User: A tyrosine sits among a methionine, an isoleucine and lysines on a helix of my target, flagellar FliJ from Oscillospiraceae. I'm asking about an 82-residue minibinder for that site.

Target: MKKFNFTLQKMREYKKQILEGEKGYLMTLYSEYNALEQRYEDLNGEMRNVCLEASDQMKTGIGVRDIQVYEMKKASMRREQAQLRIQMNVMESSIEKQRKVVVQMSQEVSGLDKLEEKQRAEYNYLVNKESEQSIEEFLSFKMSKGSEDHVDFDGM

Starting binder: MSSDREEERARNNKKFLELLLEAVKGALKGDPPKEELADFVFIVEKELSAIEKHPTVKRFKELKPLIKAVKKLIKKLRKRIQ

Backbone model:
Amino acid sequence: MKKFNFTLQKMREYKKQILEGEKGYLMTLYSEYNALEQRYEDLNGEMRNVCLEASDQMKTGIGVRDIQVYEMKKASMRREQAQLRIQMNVMESSIEKQRKVVVQMSQEVSGLDKLEEKQRAEYNYLVNKESEQSIEEFLSFKMSKGSEDHVDFDGM
Amino acid sequence: MSSDREEERARNNKKFLELLLEAVKGALKGDPPKEELADFVFIVEKELSAIEKHPTVKRFKELKPLIKAVKKLIKKLRKRIQ
């Protein structure tokens, strides 16, 4: 009885350790996704700066080569954003899969917690009932002993 | 990277199956109350079902013997409940 309950505790604790590992992996995926998102937004800012530089240079005269340079810069940044979007889409799928793993394992740990809680409550009830019976037996013995000393034929 | 993650999960499942096997052996050696035994059997079967659904079982063949061993012993425990 105690030995198999102790192993249940070991199983629950080990599954909790696995769950924390899976949560850690999920946090890593979110961190990587956030870094891609930040780079994507930084490129938006860089493209706005390129547009401002081109506008300013128009005031002082702009050549064909200058236009080509600005367009090449923007095209390069748009290509990087396209690659980031592809990477972000893949990561969204991985994050959703990992989120489901964490949720499922959390439910499994909760099930083991509830079983242990049920068994502990049953144990505590039996211990308390045994304690109450011992008190009642002690009191009954004291009452019976006092009654016997007075030679009471009622019995009890 | 994904392969490394699946290998880690297989190691975790192996360790968990070893704990399940130890627990079932402990229950067989003892004489737990039928209600506690029924609750235990329910949990063990639920955990085995979850592991059997993992892709790691097909890829990492060492898990199958452990699952089989736990199932064999759990059948003995079910007979005690009946």

Reply: That is the target's Tyr14, which faces the binder's first helix. All structures and binding effects here are computed, with no experiment behind them.

User: Tell me if Arg9His, Lys15Tyr and Glu47Tyr together compromise binding.

Reply: Yes, predicted binding suffers badly. Originally, binder Arg9 pairs with target Glu22, binder Lys15 rests against target Tyr14, and binder Glu47 pairs with target Lys15. The mutant has no reliable placement, and no swap can be singled out.

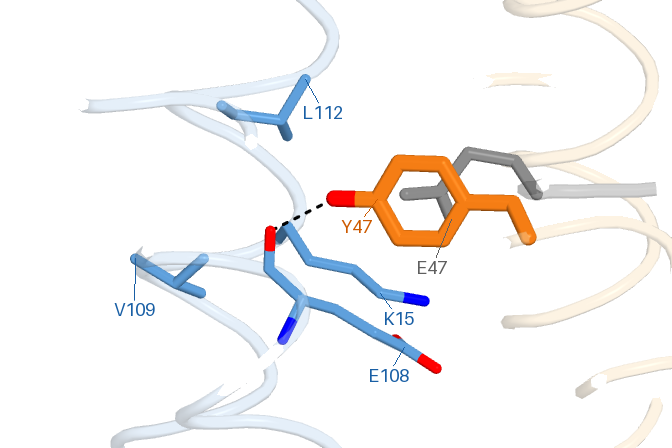
Glu47Tyr near target Lys15 and Glu108, with the old side chain gray, the new one orange and target residues blue. Dashes in these pictures mark polar contacts in a single prediction; the discussion ignores those that don't recur across predictions.

User: Would a mutant with Leu20Arg, Gly26Phe and Glu36Asp lose grip?

Reply: Yes, its modelled grip loosens greatly, leaving its position uncertain. Binder Leu20 normally lies against target Met11, where a charge may fit poorly, though the other swaps could contribute.

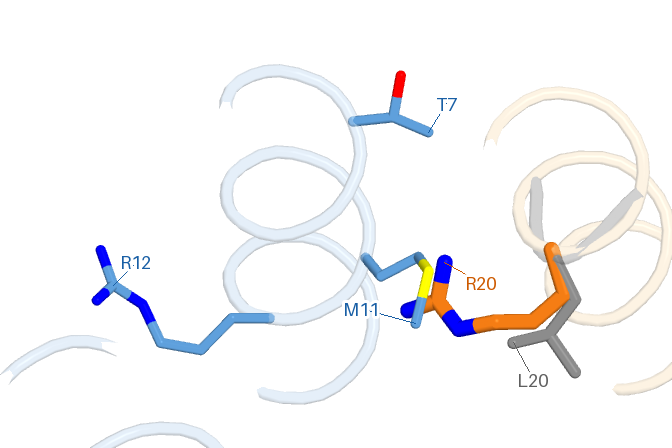
Leu20Arg, overlaid on the earlier pose, near target Thr7, Met11 and Arg12.

User: Does Leu19Phe enhance affinity over the working design?

Reply: No, predicted affinity is diminished. Leucine touches target Lys10, Met11 and Tyr14, while phenylalanine misses Tyr14, and binder Glu22 loses its salt bridge to target Lys10. The rigid ring seems a poorer fit.

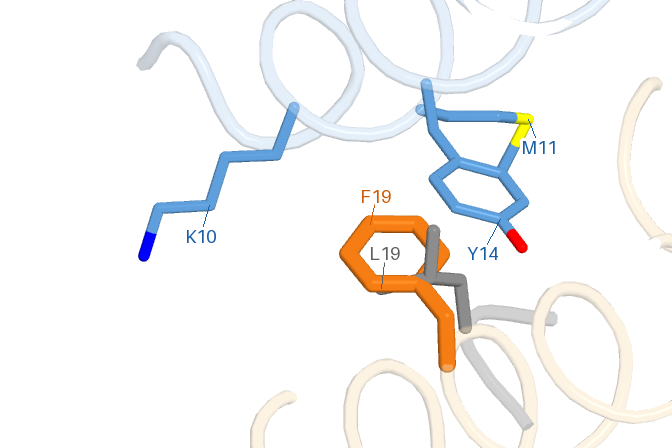
Leu19Phe beside target Lys10, Met11 and Tyr14.

User: True or false: Pro32Ala, Asp39Asn and Glu47Lys would boost affinity.

Reply: False; computed affinity falls sharply, with no convincing complex. The binder's loop residue Pro32 has no steady contact to lose, but the other swaps remove acids paired with target Lys118 and Lys15, plausibly the greater cost.

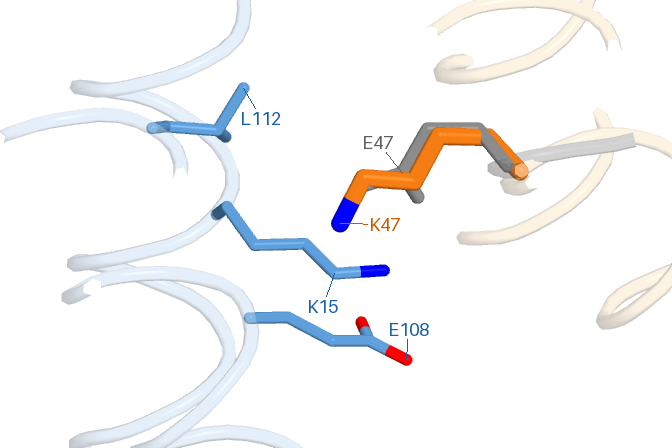
Glu47Lys near target Lys15, Glu108 and Leu112.

User: Quick question: do Arg9Leu, Leu19Glu and Asp39Gln improve binding?

Reply: No, binding is predicted to be far worse, and the placement is unresolved. The swaps remove the charges partnering target Glu22 and Lys118 and put an acid where leucine meets target Met11. Any could be responsible.

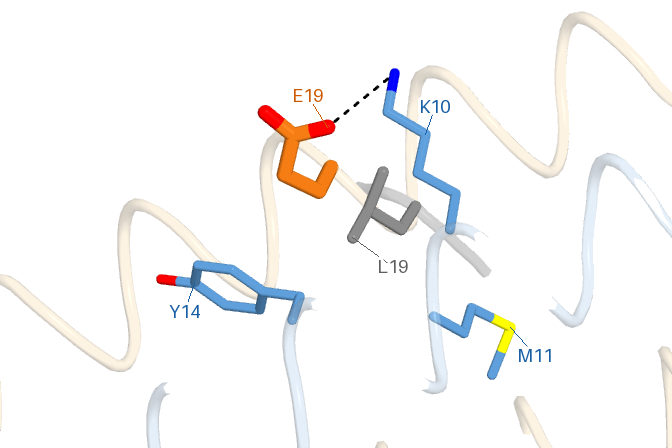
Leu19Glu beside target Lys10, Met11 and Tyr14.

User: True or false: relative to the working design, Asp39Leu would favor binding.

Reply: False; it is expected to disfavor binding. Aspartate touches target Leu115 and forms a salt bridge with target Lys118. Leucine trades these for contact with target Gln119, suggesting that charge pairing is worth more here than hydrophobicity.

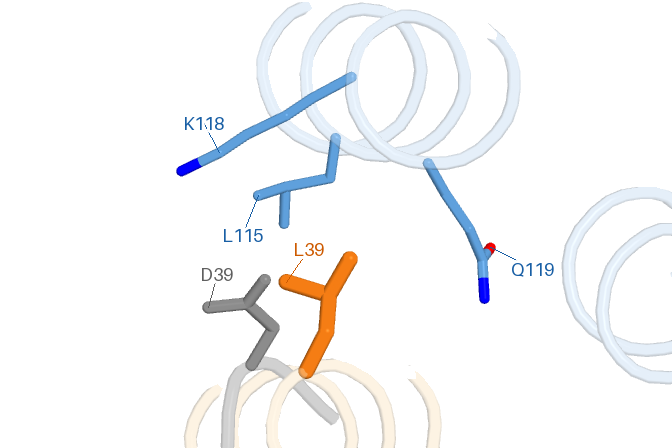
Asp39Leu with target Leu115, Lys118 and Gln119.

User: Tell me if Phe16Asp compromises binding.

Reply: No, predicted binding stays about level, though the swap isn't kept. Like phenylalanine, aspartate touches target Met11 and Tyr14, and it turns the contact with target Lys15 into a salt bridge, perhaps compensating for the lost ring.

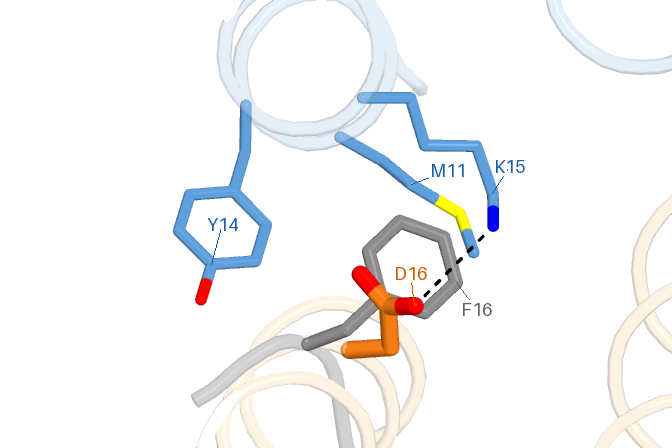
Phe16Asp with target Met11, Tyr14 and Lys15.

User: With Leu19Arg, Glu35Asp and Glu47Ser, would the binder lose grip?

Reply: Yes, the predicted grip is much looser, with no dependable pose. A positive charge replaces the leucine beside target Lys10, the acid reaching target Lys118 shortens, and the acid partnering target Lys15 disappears. Their effects can't be separated.

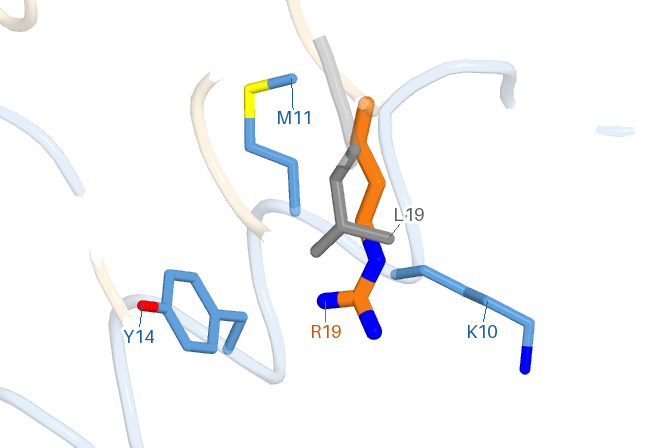
Leu19Arg beside target Lys10, Met11 and Tyr14.

User: Does the Glu36Asp mutant show enhanced affinity?

Reply: No, modelled affinity drops. Both acids sit near the like-charged target Glu122, so the contacts don't explain the difference.

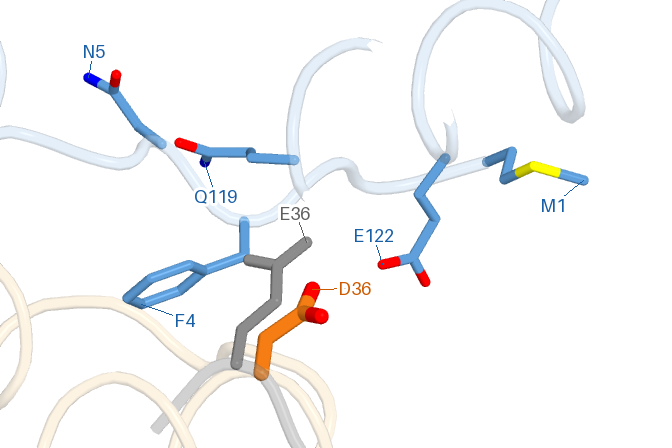
Glu36Asp near target Gln119 and Glu122.

User: True or false: Asn12Leu, Ala23Gln and Glu35Gln would boost affinity.

Reply: False; predicted affinity goes down. Binder Leu12 still touches target Ile18, but hydrogen-bonds to target Tyr14 through backbone, lacking asparagine's amide. Binder Gln23 only grazes the target, and binder Gln35 gives up the salt bridge to target Lys118. The lost polar pairings may share the blame.

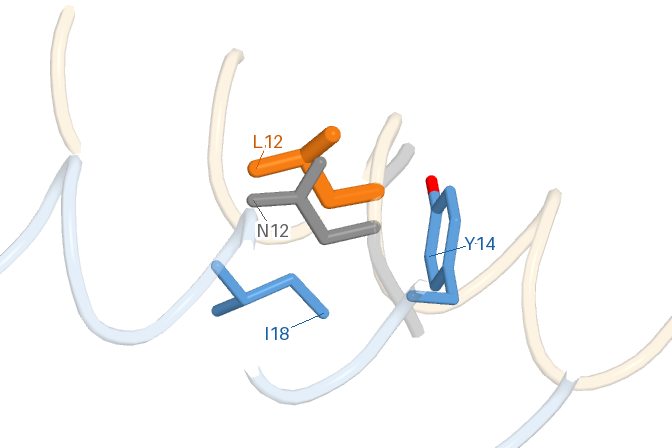
Asn12Leu with target Tyr14 and Ile18.

User: Does Glu35Asp alone make it bind better?

Reply: No, it binds worse in the prediction. Aspartate, apparently too short, loses the salt bridge to target Lys118 while staying near the repelling target Glu122.

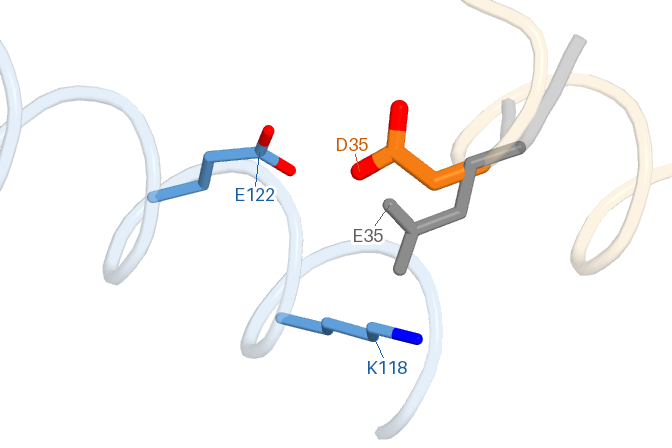
Glu35Asp with target Lys118 and Glu122.

User: True or false: Arg9His, Asn12Lys and Glu47Asp would favor binding.

Reply: False; they are predicted to disfavor it strongly, and no trustworthy pose emerges. Binder Asp47 stays acidic but may fall short of target Lys15. The original partners of target Glu22 and Tyr14 change too, so the cause is unclear.

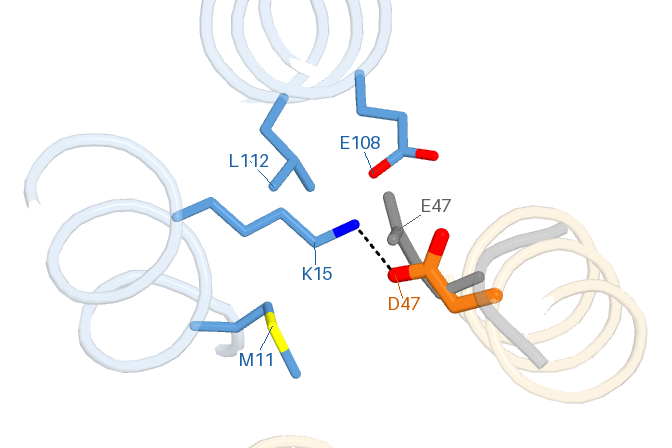
Glu47Asp near target Met11, Lys15 and Glu108.

User: Tell me if Leu19Arg, Glu22Ser and Glu47Gln compromise binding.

Reply: Yes, computed binding is severely compromised, and the docking is uncertain. The acids pairing with target Lys10 and Lys15 vanish while arginine arrives beside Lys10, probably a poor combination against this lysine-rich helix.

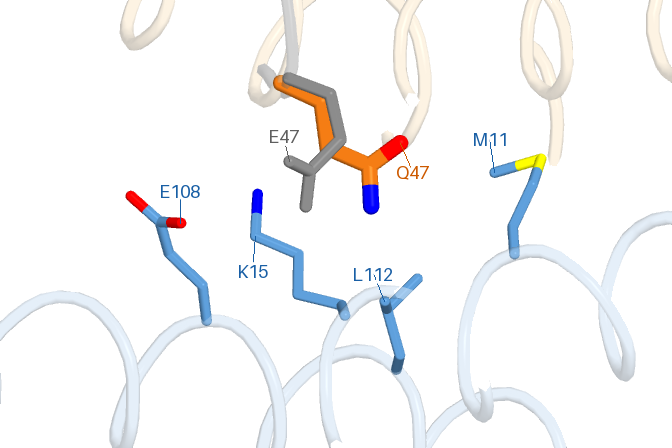
Glu47Gln, overlaid on the earlier pose, near target Met11, Lys15 and Glu108.

User: Would a mutant with Leu19Met, Ala23Arg and Ala27Tyr lose grip?

Reply: No, its expected grip is about the same, and the working design stands. Methionine preserves leucine's contacts. Arginine and tyrosine hydrogen-bond to target Thr7, which the alanines scarcely reach, but binder Glu22 loses its bridge to target Lys10. Gains and losses may cancel.

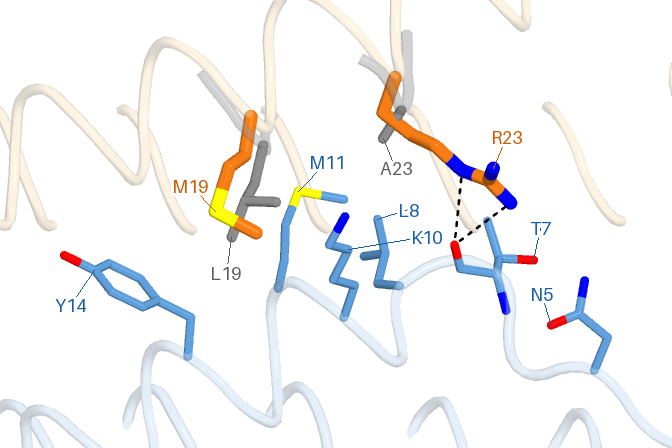
Leu19Met and Ala23Arg near target Thr7, Lys10, Met11 and Tyr14.

User: Does Leu19Lys enhance affinity?

Reply: No, predicted affinity declines. Lysine keeps contact with target Tyr14 but leaves Lys10 and Met11, and the salt bridges to target Lys10 and Lys118 break. A positive charge seems unsuited to this partly hydrophobic spot beside another lysine.

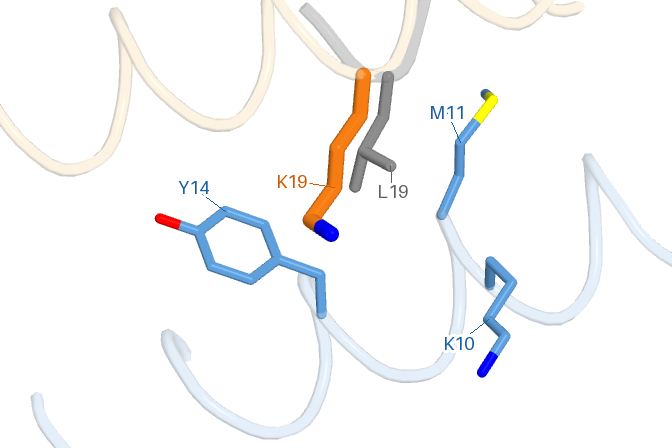
Leu19Lys beside target Lys10, Met11 and Tyr14.

User: True or false: Glu47Lys alone would boost affinity.

Reply: False; modelled affinity plunges, and the binder has no settled position. Glutamate pairs with target Lys15 despite sitting near target Glu108. Reversing the charge is enough for a large loss, suggesting that the attraction outweighs that repulsion.

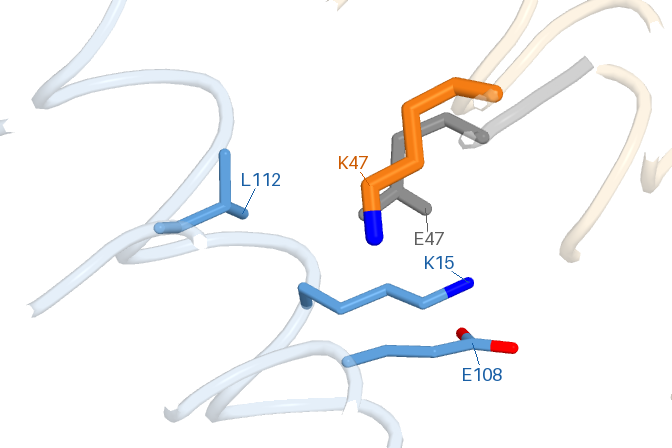
Glu47Lys with target Lys15, Glu108 and Leu112.

User: Quick question: do Asn12Asp, Leu20His and Gly26Val help?

Reply: No, predicted binding is worse, in a different pose. Binder residue 12 leaves target Tyr14 and Ile18 for Tyr125 and Lys129, and residue 20 loses target Met11. Binder Val26 meets target Leu8, Leu112 and Leu115, but the new contacts apparently don't compensate.

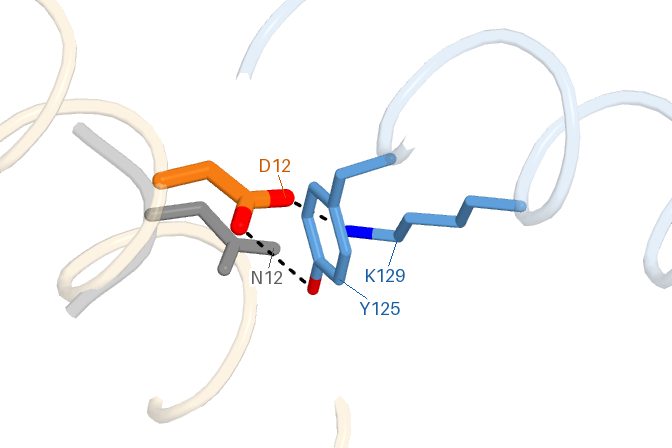
Asn12Asp, with the two binders superimposed, near target Tyr125 and Lys129.

User: True or false: relative to the working design, Glu36Ser would favor binding.

Reply: True, by the prediction, and this mutant becomes the working design. Glutamate sits near target Glu122, whereas neutral serine just brushes target Gln119. Relief of repulsion is the likely reason, consistent with aspartate failing to help.

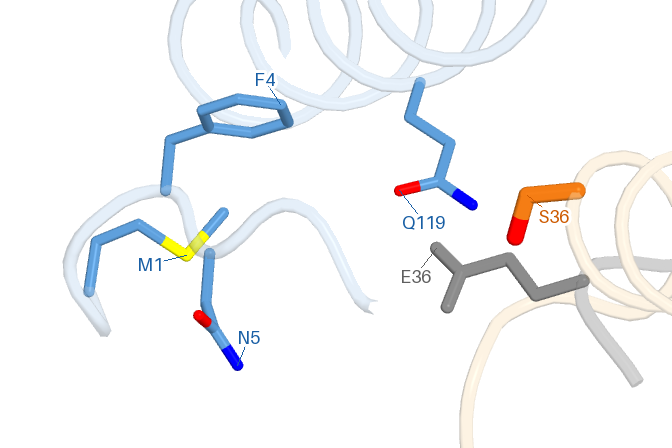
Glu36Ser near target Phe4, Asn5 and Gln119.

User: Tell me if adding Phe16Leu, Ala27Asn and Lys72Glu compromises binding.

Reply: It doesn't; predicted binding strengthens, and all three are kept. Leucine retains phenylalanine's contacts with target Met11, Tyr14, Lys15 and Ile18. Asparagine adds a hydrogen bond to target Thr7, while binder residue 72 has no steady contact either way. Binder Ala23 now rests on target Thr7 and Leu8, and binder Ser36 hydrogen-bonds to target Gln119. No swap can take sole credit.

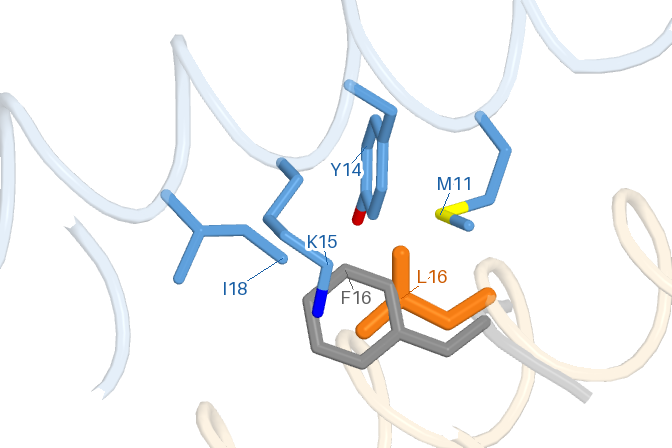
Phe16Leu with target Met11, Tyr14, Lys15 and Ile18.

User: Which design is best overall?

Reply: The one with Phe16Leu, Ala27Asn, Glu36Ser and Lys72Glu. It is predicted to bind far better than the start, with a confidently modelled interface.

Final binder: MSSDREEERARNNKKLLELLLEAVKGNLKGDPPKESLADFVFIVEKELSAIEKHPTVKRFKELKPLIKAVKELIKKLRKRIQ

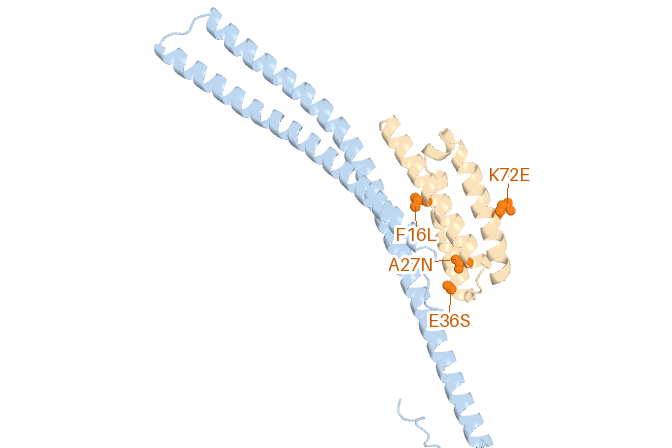
The final complex, target pale blue and binder pale orange, with changed side chains as orange spheres.

User: What does this target want from a binder?

Reply: The predictions favor a hydrophobic center ringed by matched charges. Binder Leu16, Leu19 and Leu20 cover target Met11, with Leu16 and Leu19 also meeting target Tyr14. Position 19 suits a nonpolar, nonaromatic side chain, while 16 is more tolerant. Binder Phe40 and Ile43 touch target Leu8 and Leu115, though neither is varied here.

Around them, the favored design keeps binder Glu47 for target Lys15, Asp39 for Lys118, and Arg5 and Arg9 for target Glu22. Binder Asn12 and Asn27 hydrogen-bond to target Tyr14 and Thr7, and position 36 does best with small, neutral serine.

The predictions argue against lysine at binder position 47 or 19, phenylalanine at 19, leucine at 39 and an acid at 36. Shortening binder Glu35 also hurts in the starting design, although its salt bridge is absent from the final model.